Design review of a minibinder for a Saccharomonospora cyanea protein

Target, a Zn-ribbon-like motif containing protein, possibly a single domain of it: MSLVLDFLNTRDVEAGTDVLRGERDWEAWAAARGLTADPLPEAVRAREALRAATGDREADGDTAPAVHISVRASPSVDGVVFEAYTAVAAVYAAAARLTALGEWGRVKICPADDCRWAFHDRSRNRSRTWCSMRVCGNRQKARAFRQRSTPSTTHMEQSCG

Starting binder, 70 residues: MLKDFELLSASLDVRILPSPDKSKRAPLVVEMNLRYRDKDGRLYQATEVIVNDGDKDKRIYSDLKEIDVQ

The two are predicted to dock like this:
């Protein structure tokens, strides 16, 4: 879960920063996680595709190639060698694991256009909309303020951070 | 049948398909490919496909076939 969120959040719309803006920050990001940094254009295309798959309506996922991940038998060790050492392969392997566990739908993008932070929906019914109520819930509350409904109006959502 | 087989390799192909409706999540497709060898040296490939194109939807495809080595 955390590796997928960390990769999606290499873009921070609220702060105006992007780890994938340059090779140095991207290489540092991968190295800090014990991974080899993929070529920057490939990492960008992979992130766009993954953001499109998690609900970012601004993402362009149409050009990302398939990510191939190998697991090999080894007679001299534990019998299995994982070959997901590049950052993109490791992230996509984590996404595949979440899919197999039925948990992929809990990886979501905050719908606020000035946020779009990736978060893990831990709610029982998978009904969480905002990444954090403290940030994006407050912003949504401010925007909705001029047209207040009856007391049965939906409570504040968790805002993103 | 798979109990009597030696696993030779496993791989994952992960792709995200284009979505014409950008208000919906683009489908995530996970294809797992497994290669086995039986006691007679025959090779087999098992393929499993999982598709997620929404919050809760999953589809599973499963196939096992002998591979021609020539």
């Amino acid at each position: 879960m955390s590796l997928v969120l960390d990769f999606l959040n290499t873009r921070d719309v609220e702060a105006g920063t992007d780890v994938l803006r340059g090779e140095r920050d991207w290489e540092a990001w991968a190295a800090a996680r014990g991974l080899t940094a993929d070529p920057l254009p490939e990492a960008v295309r992979a992130r766009e595709a993954l953001r499109a798959a998690t609900g970012d309506r601004e993402a362009d996922g149409d050009t990302a190639p398939a990510v191939h991940i190998s697991v090999r038998a080894s007679p001299s060790v534990d019998g299995v060698v994982f070959e997901a050492y590049t950052a993109v392969a490791a992230v996509y392997a984590a996404a595949a694991r979440l899919t197999a566990l039925g948990e992929w739908g809990r990886v979501k993008i905050c719908p606020a256009d000035d946020c779009r932070w990736a978060f893990h929906d831990r709610s029982r019914n998978r009904s969480r909309t905002w990444c954090s109520m403290r940030v994006c819930g407050n912003r949504q509350k401010a925007r909705a303020f001029r047209q207040r409904s009856t007391p049965s109006t939906t409570h504040m959502e968790q805002s993103c951070g | 049948m798979l109990k009597d087989f030696e696993l030779l390799s496993a791989s994952l192909d992960v792709r995200i398909l284009p979505s014409p409706d950008k208000s919906k999540r683009a489908p995530l497709v996970v294809e797992m490919n497994l290669r086995y060898r039986d006691k007679d040296g025959r090779l087999y490939q098992a393929t499993e496909v999982i598709v997620n194109d929404g919050d809760k939807d999953k589809r599973i495809y499963s196939d096992l076939k002998e591979i021609d080595v020539q």

The site combined a target strand, Val67 to Val71, with a largely nonpolar helical surface including Ala53, Tyr92, Ala96, Thr99 and Trp104. The binder's first strand paired with the target strand, while its sheet and a loop covered the helices. All structures and binding effects here were computed, and none was measured. Substituted residues belong to the binder, and their contact partners to the target.

Round 1 put isoleucine in place of Val14, which paired with Val67 and touched Tyr92, and serine in place of Asp57, which had no steady partner. Predicted affinity was higher, and this became the working design. Ile14 additionally reached Ala96, and Ser57 hydrogen-bonded to the Thr99 backbone. Either the fuller nonpolar packing or the new bond could explain the gain.

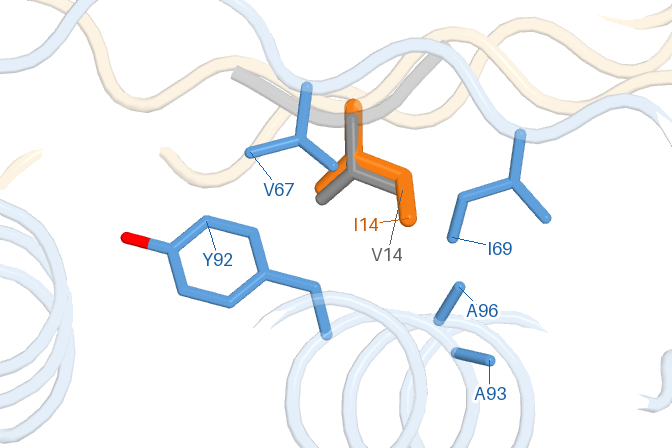
Isoleucine (orange) in place of Val14 (gray), with target Val67, Tyr92 and Ala96 in blue. The close-ups each come from a single predicted structure, whose polar contacts are dashed; the text counts only contacts that most of the models share.

Round 2 tried isoleucine in place of Leu7, leucine in place of Arg15 and alanine in place of Pro18. The originals touched Ala73, Ala66 and, faintly, Asp62, respectively. The variant ranked about level and was not kept. Ile7 added Ser74, but the partners otherwise changed little.

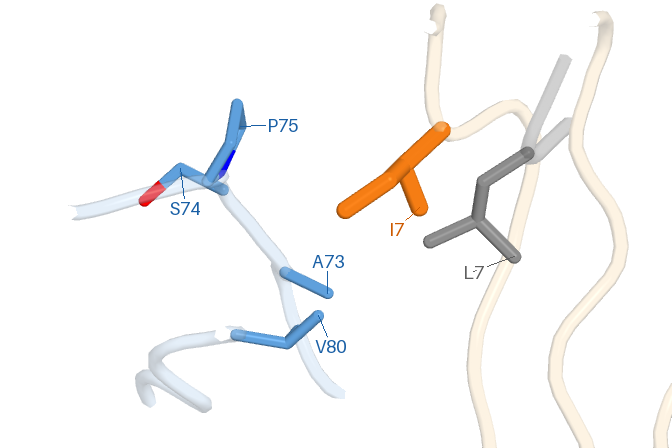
Isoleucine in place of Leu7, near target Ala73 and Ser74.

Round 3 introduced tryptophan in place of Leu7, beside Ala73, arginine in place of Pro18, near Asp62, and tryptophan in place of Arg25, which hydrogen-bonded to the backbones of Ala53, Trp104, Gly105 and Val107. Predicted affinity was far lower. Trp7 gained contacts, while Trp25 lay on the same patch without arginine's bonds. Their loss was the likeliest cause, since an indole cannot reach several carbonyls as a guanidinium group can.

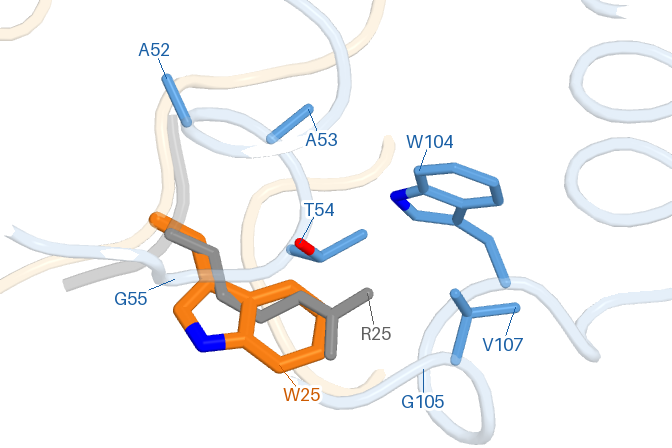
Tryptophan in place of Arg25, near target Ala53, Trp104, Gly105 and Val107.

Round 4 put valine in place of Ile16, which rested against Ala49, Leu50, Ala53 and Tyr92, and phenylalanine in place of Ser57, which bonded to Thr99. The pair scored below the working design. Val16 lost Leu50 and Tyr92, and Phe57 traded the hydrogen bond for contact with Gly102. Either loss may have mattered.

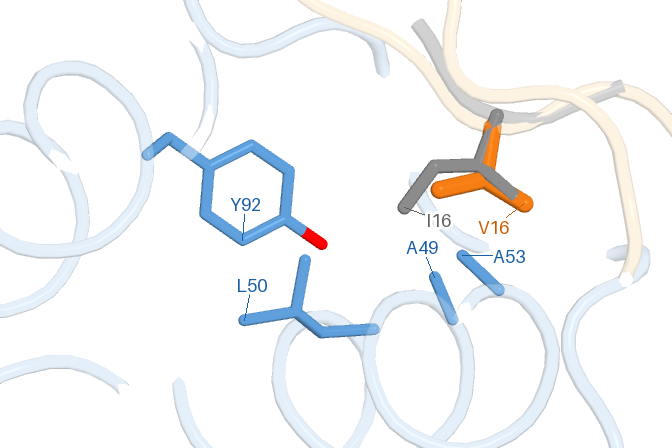
Valine in place of Ile16, near target Ala49, Leu50, Ala53 and Tyr92.

Round 5 tested lysine in place of Arg15, on Ala66, and valine in place of Ile50, on Thr99 and Ala100. The substitutions were predicted to be tolerated but were not carried forward. Lys15 kept Ala66 and Val50 kept only Thr99, suggesting that its contact with Ala100 was dispensable.

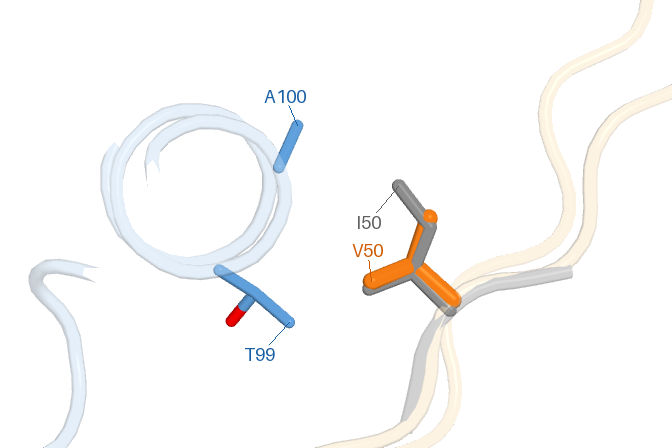
Valine in place of Ile50, near target Thr99 and Ala100.

Round 6 put threonine in place of Ile16, on the patch around Ala49, phenylalanine in place of Pro18, near Asp62, and glutamate in place of Asp55, whose backbone bonded to Arg126. Predicted affinity was about unchanged, and the working design stood. Thr16 retained only Ala49, Phe18 met Asp62, and Glu55 formed a salt bridge with Lys108. Either the packing at position 16 mattered little or the new contacts compensated.

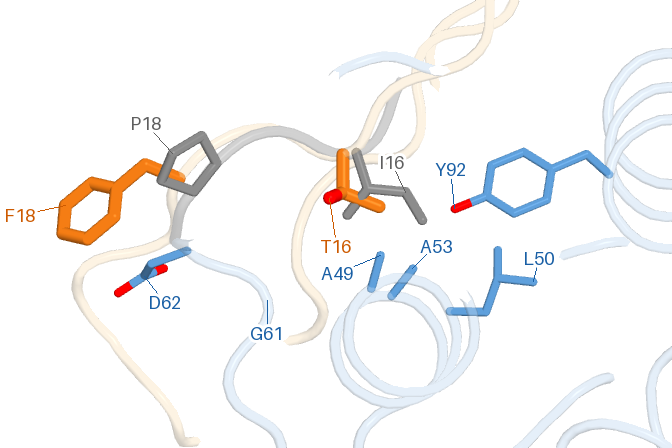
Threonine and phenylalanine in place of Ile16 and Pro18, near target Ala49 and Asp62.

Round 7 combined glutamine in place of Arg15, on Ala66, valine in place of Ile50, on Thr99 and Ala100, and glycine in place of Asp55, on Arg126. The set was predicted to improve binding and became the working design. Gln15 and Val50 kept the same partners, while Gly55 only grazed Gly105 and Arg126. Elsewhere, binder Leu7 gained Ser74 and binder Met32 gained Ala100, though binder Arg25 lost its bond to Gly105. A more flexible loop may have let the sheet settle differently, but no substitution could be credited alone.

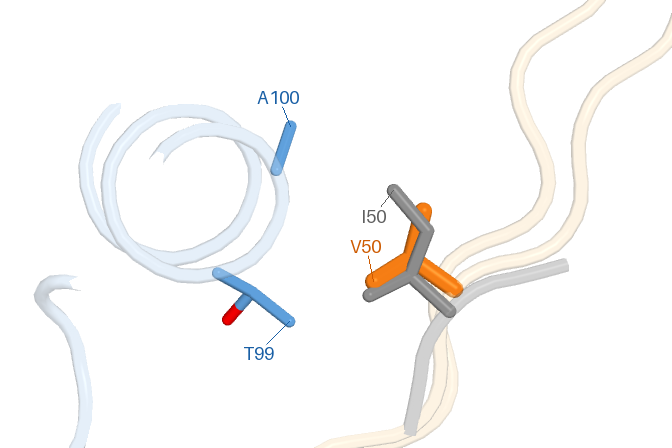
Valine in place of Ile50, beside target Thr99 and Ala100.

Round 8 put serine in place of Asp13, which hydrogen-bonded to His68, and leucine in place of both Ile16, on Ala49, Ala53 and Tyr92, and Val30, on Ala96 and Thr99. It ranked far worse. The binder could not be placed reliably, so contacts offered no explanation. Removing beta-branched residues, which favor strands, may have contributed.

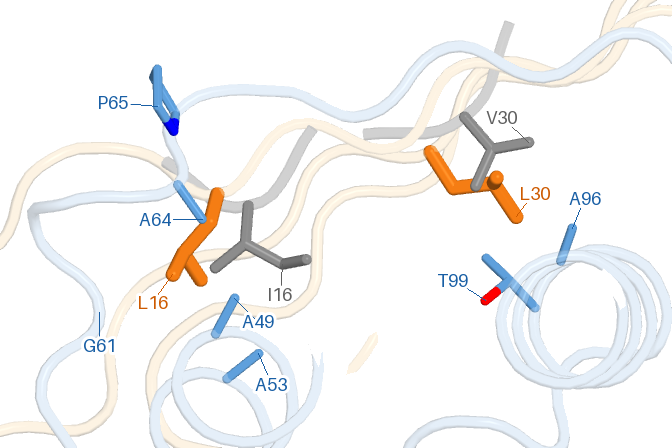
Leucines in place of Ile16 and Val30, near target Ala49, Ala53, Ala96 and Thr99.

Round 9 tried valine in place of Ala10, which touched Phe82, and arginine in place of Leu12, which nestled among Val71, Phe82 and Ala93. The pair was predicted to be severely damaging. Backbone pairing survived and Val10 still met Phe82, but Arg12 lost leucine's packing. A charged group probably suited this nonpolar patch poorly.

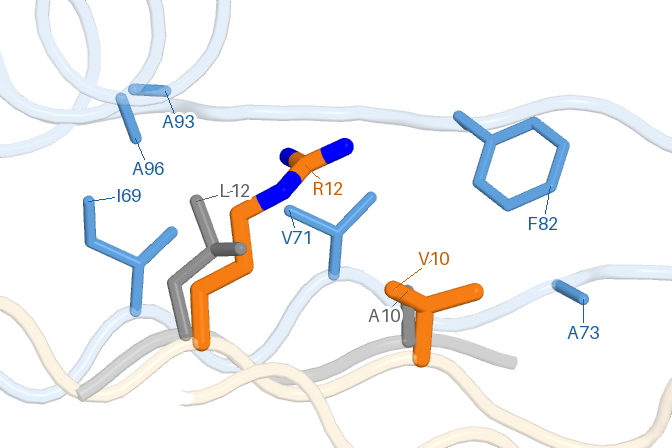
Arginine and valine in place of Leu12 and Ala10, near target Val71, Phe82 and Ala93.

Round 10 introduced serine in place of Ala10, on Phe82, arginine in place of Asp13, bonded to His68, and glutamine in place of Gly55, near Gly105 and Arg126. Predicted affinity was lower. Ser10 bonded to the Val71 and Ala73 backbones but left Phe82, Arg13 exchanged His68 for Ala66, and Gln55 brushed Arg126. The new hydrogen bonds apparently did not repay the lost contacts.

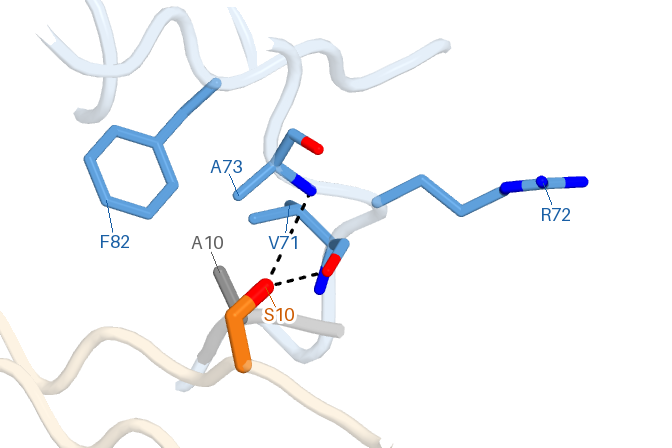
Serine in place of Ala10, near target Val71, Ala73 and Phe82.

Round 11 put glutamate in place of Ala10, on Phe82, and serine in place of Asn52, on Trp104. This was predicted to impair binding. Glu10 lay against Val71, Ser52 scarcely reached Trp104, and binder Leu12 lost Val71 and Phe82. A carboxylate may have disturbed that nonpolar cluster, though the shorter residue at position 52 could share the blame.

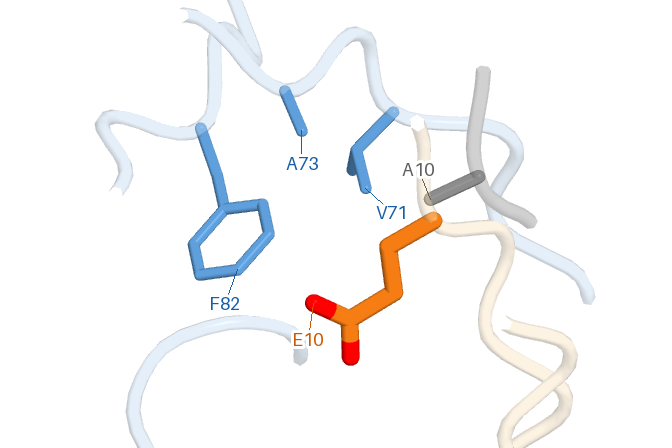
Glutamate in place of Ala10, near target Val71 and Phe82.

Round 12 tested phenylalanine in place of Met1, which had no lasting contact, and serine in place of Leu7, on Ala73, Ser74 and Val80. It scored level with the working design and was set aside. Phe1 found no partner and Ser7 kept only Ala73. Binder Phe5 picked up Ser74 and Pro75, perhaps covering for the leucine.

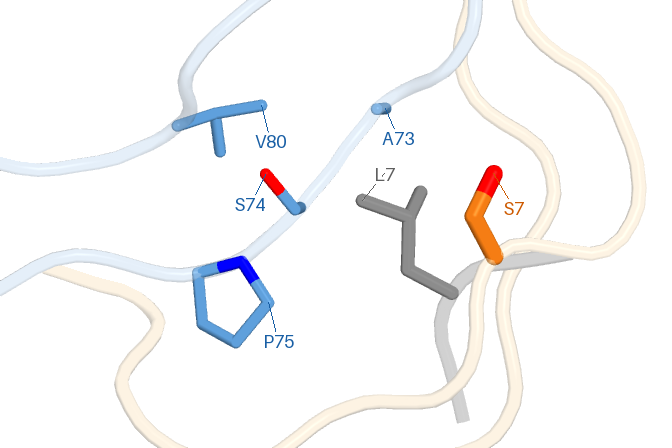
Serine in place of Leu7, near target Ala73, Ser74 and Val80.

Round 13 combined isoleucine in place of Leu12, on Val71, Phe82 and Ala93, leucine in place of Ile16, on Ala49, Ala53 and Tyr92, and glutamate in place of Lys22, which skimmed the target loop around Asp56. Predicted affinity was much lower. Ile12 gave up Val71 and Phe82 for Ala96, Leu16 lost Tyr92, and Glu22 only grazed Arg57. Side-chain shape may have mattered even with hydrophobicity preserved, although the charge reversal near an acidic loop was another possible cause.

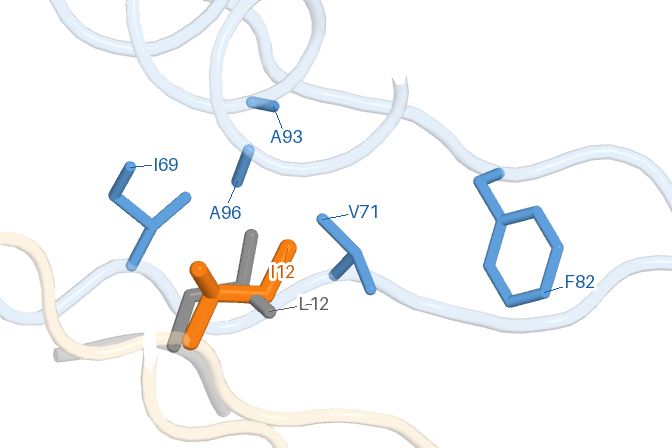
Isoleucine in place of Leu12, near target Val71, Phe82, Ala93 and Ala96.

Round 14 put asparagine in place of Asp4, which had no steady partner, phenylalanine in place of Leu34, on Val80, and aspartate in place of Asn52, on Trp104. The set was predicted to be tolerated and was not adopted. Asn4 stayed free and the similarly sized Asp52 kept Trp104. Phe34 reached Phe82 as binder Ala10 lost it, plausibly an even trade.

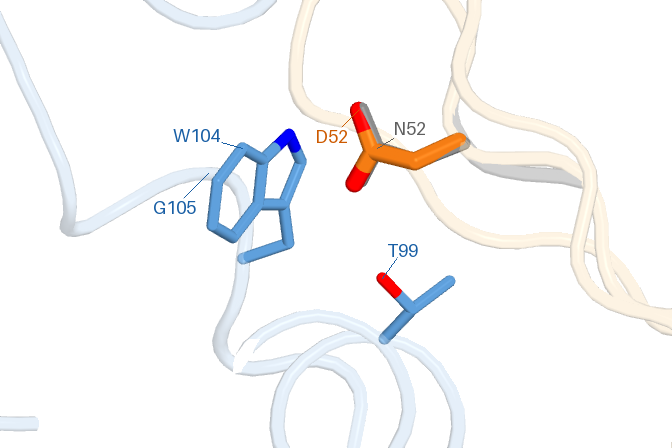
Aspartate in place of Asn52, near target Thr99 and Trp104.

Round 15 tried alanine in place of Leu12, in the Phe82 cluster, histidine in place of Arg25, bonded to Ala53, Trp104 and Val107, and methionine in place of Leu28, on Trp104. It scored far below the working design. Ala12 packed only against Phe82, and its backbone partner switched from Ile69 to Val71. His25 made none of arginine's bonds. These losses probably outweighed Met28's added reach to Ala95 and Thr99.

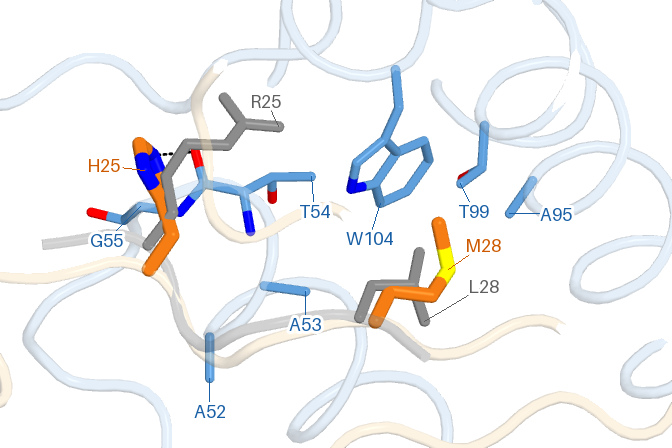
Histidine and methionine in place of Arg25 and Leu28, near target Ala53, Thr99 and Trp104.

Round 16 introduced phenylalanine in place of Leu12, in the same cluster, valine in place of Arg25, with its bonds to the target backbone, and asparagine in place of Val30, on Ala96 and Thr99. The combination was predicted to impair binding greatly. The binder shifted, Phe12 no longer paired with Ile69, and Val25 touched only Ala53, although Asn30 bonded to the Ala96 backbone. The bulky ring and the lost arginine may together have displaced the strand.

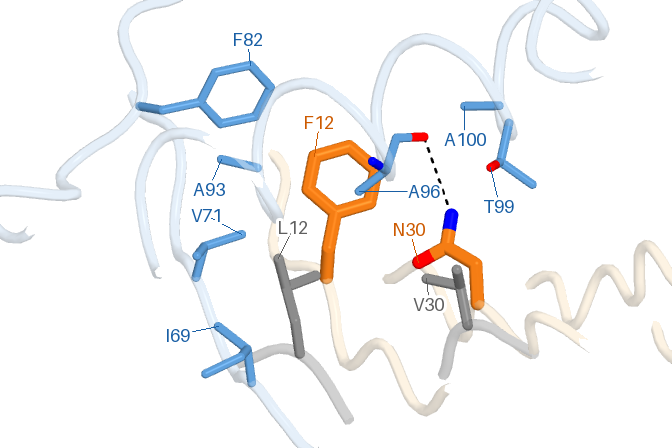
Phenylalanine and asparagine in place of Leu12 and Val30, near target Ile69, Phe82 and Ala96.

Round 17 put alanine in place of Leu7, on Ala73, Ser74 and Val80, and methionine in place of Ile16, on Ala49, Ala53 and Tyr92. It ranked about the same and was not kept. Ala7 retained Ala73, and Met16 retained Ala49 and Ala53. Binder Phe5 gained Ser74, Pro75 and Val80, again possibly compensating.

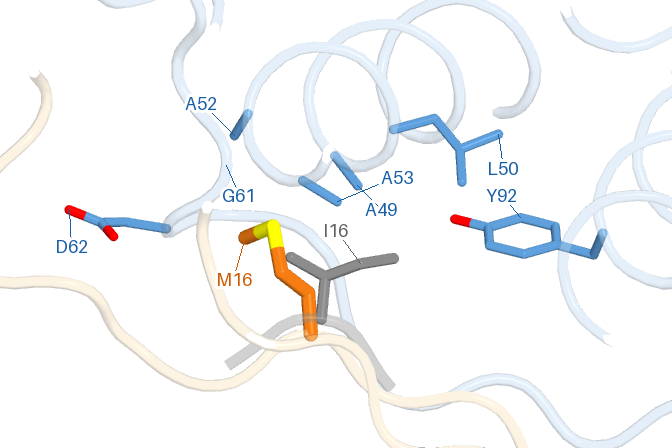
Methionine in place of Ile16, near target Ala49, Ala53 and Tyr92.

The best design came from round 7 and ranked better than the start, carrying Ile14, Gln15, Val50, Gly55 and Ser57: MLKDFELLSASLDIQILPSPDKSKRAPLVVEMNLRYRDKDGRLYQATEVVVNDGGKSKRIYSDLKEIDVQ

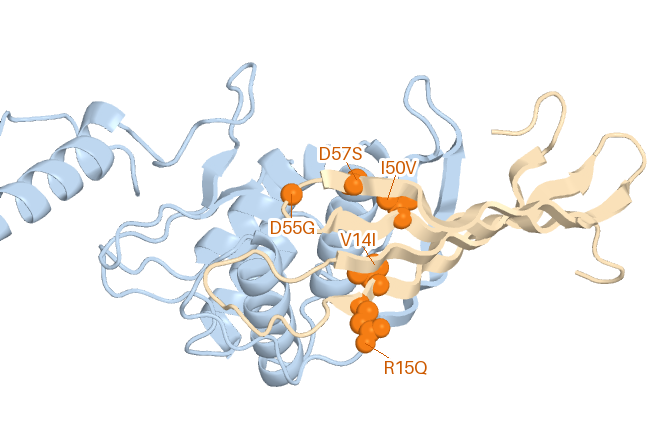
The final complex, with the target pale blue, the binder pale orange and the substituted side chains as orange spheres.

The predictions favored a binder strand paired through positions 10, 12 and 14 with target Val71, Ile69 and Val67. Its preferred side chains were a small alanine at 10, leucine at 12 against target Phe82, aspartate at 13 for target His68, and isoleucine at 14 against target Tyr92 and Ala96. Over the helices, they favored binder Arg25 and Ser57 as hydrogen-bond donors to the target backbone, with a compact valine at 30. Every replacement of Leu12, Arg25 or Val30 accompanied a large predicted loss, though always alongside other substitutions.

Binder positions 7, 15 and 18 accepted varied side chains, and position 16 accepted threonine or methionine, whereas valine and leucine there appeared only in lower-ranked designs. The predictions argued against larger or polar residues at 10, any change of shape or charge at 12, and giving up the hydrogen bonds at 13, 25 or 57.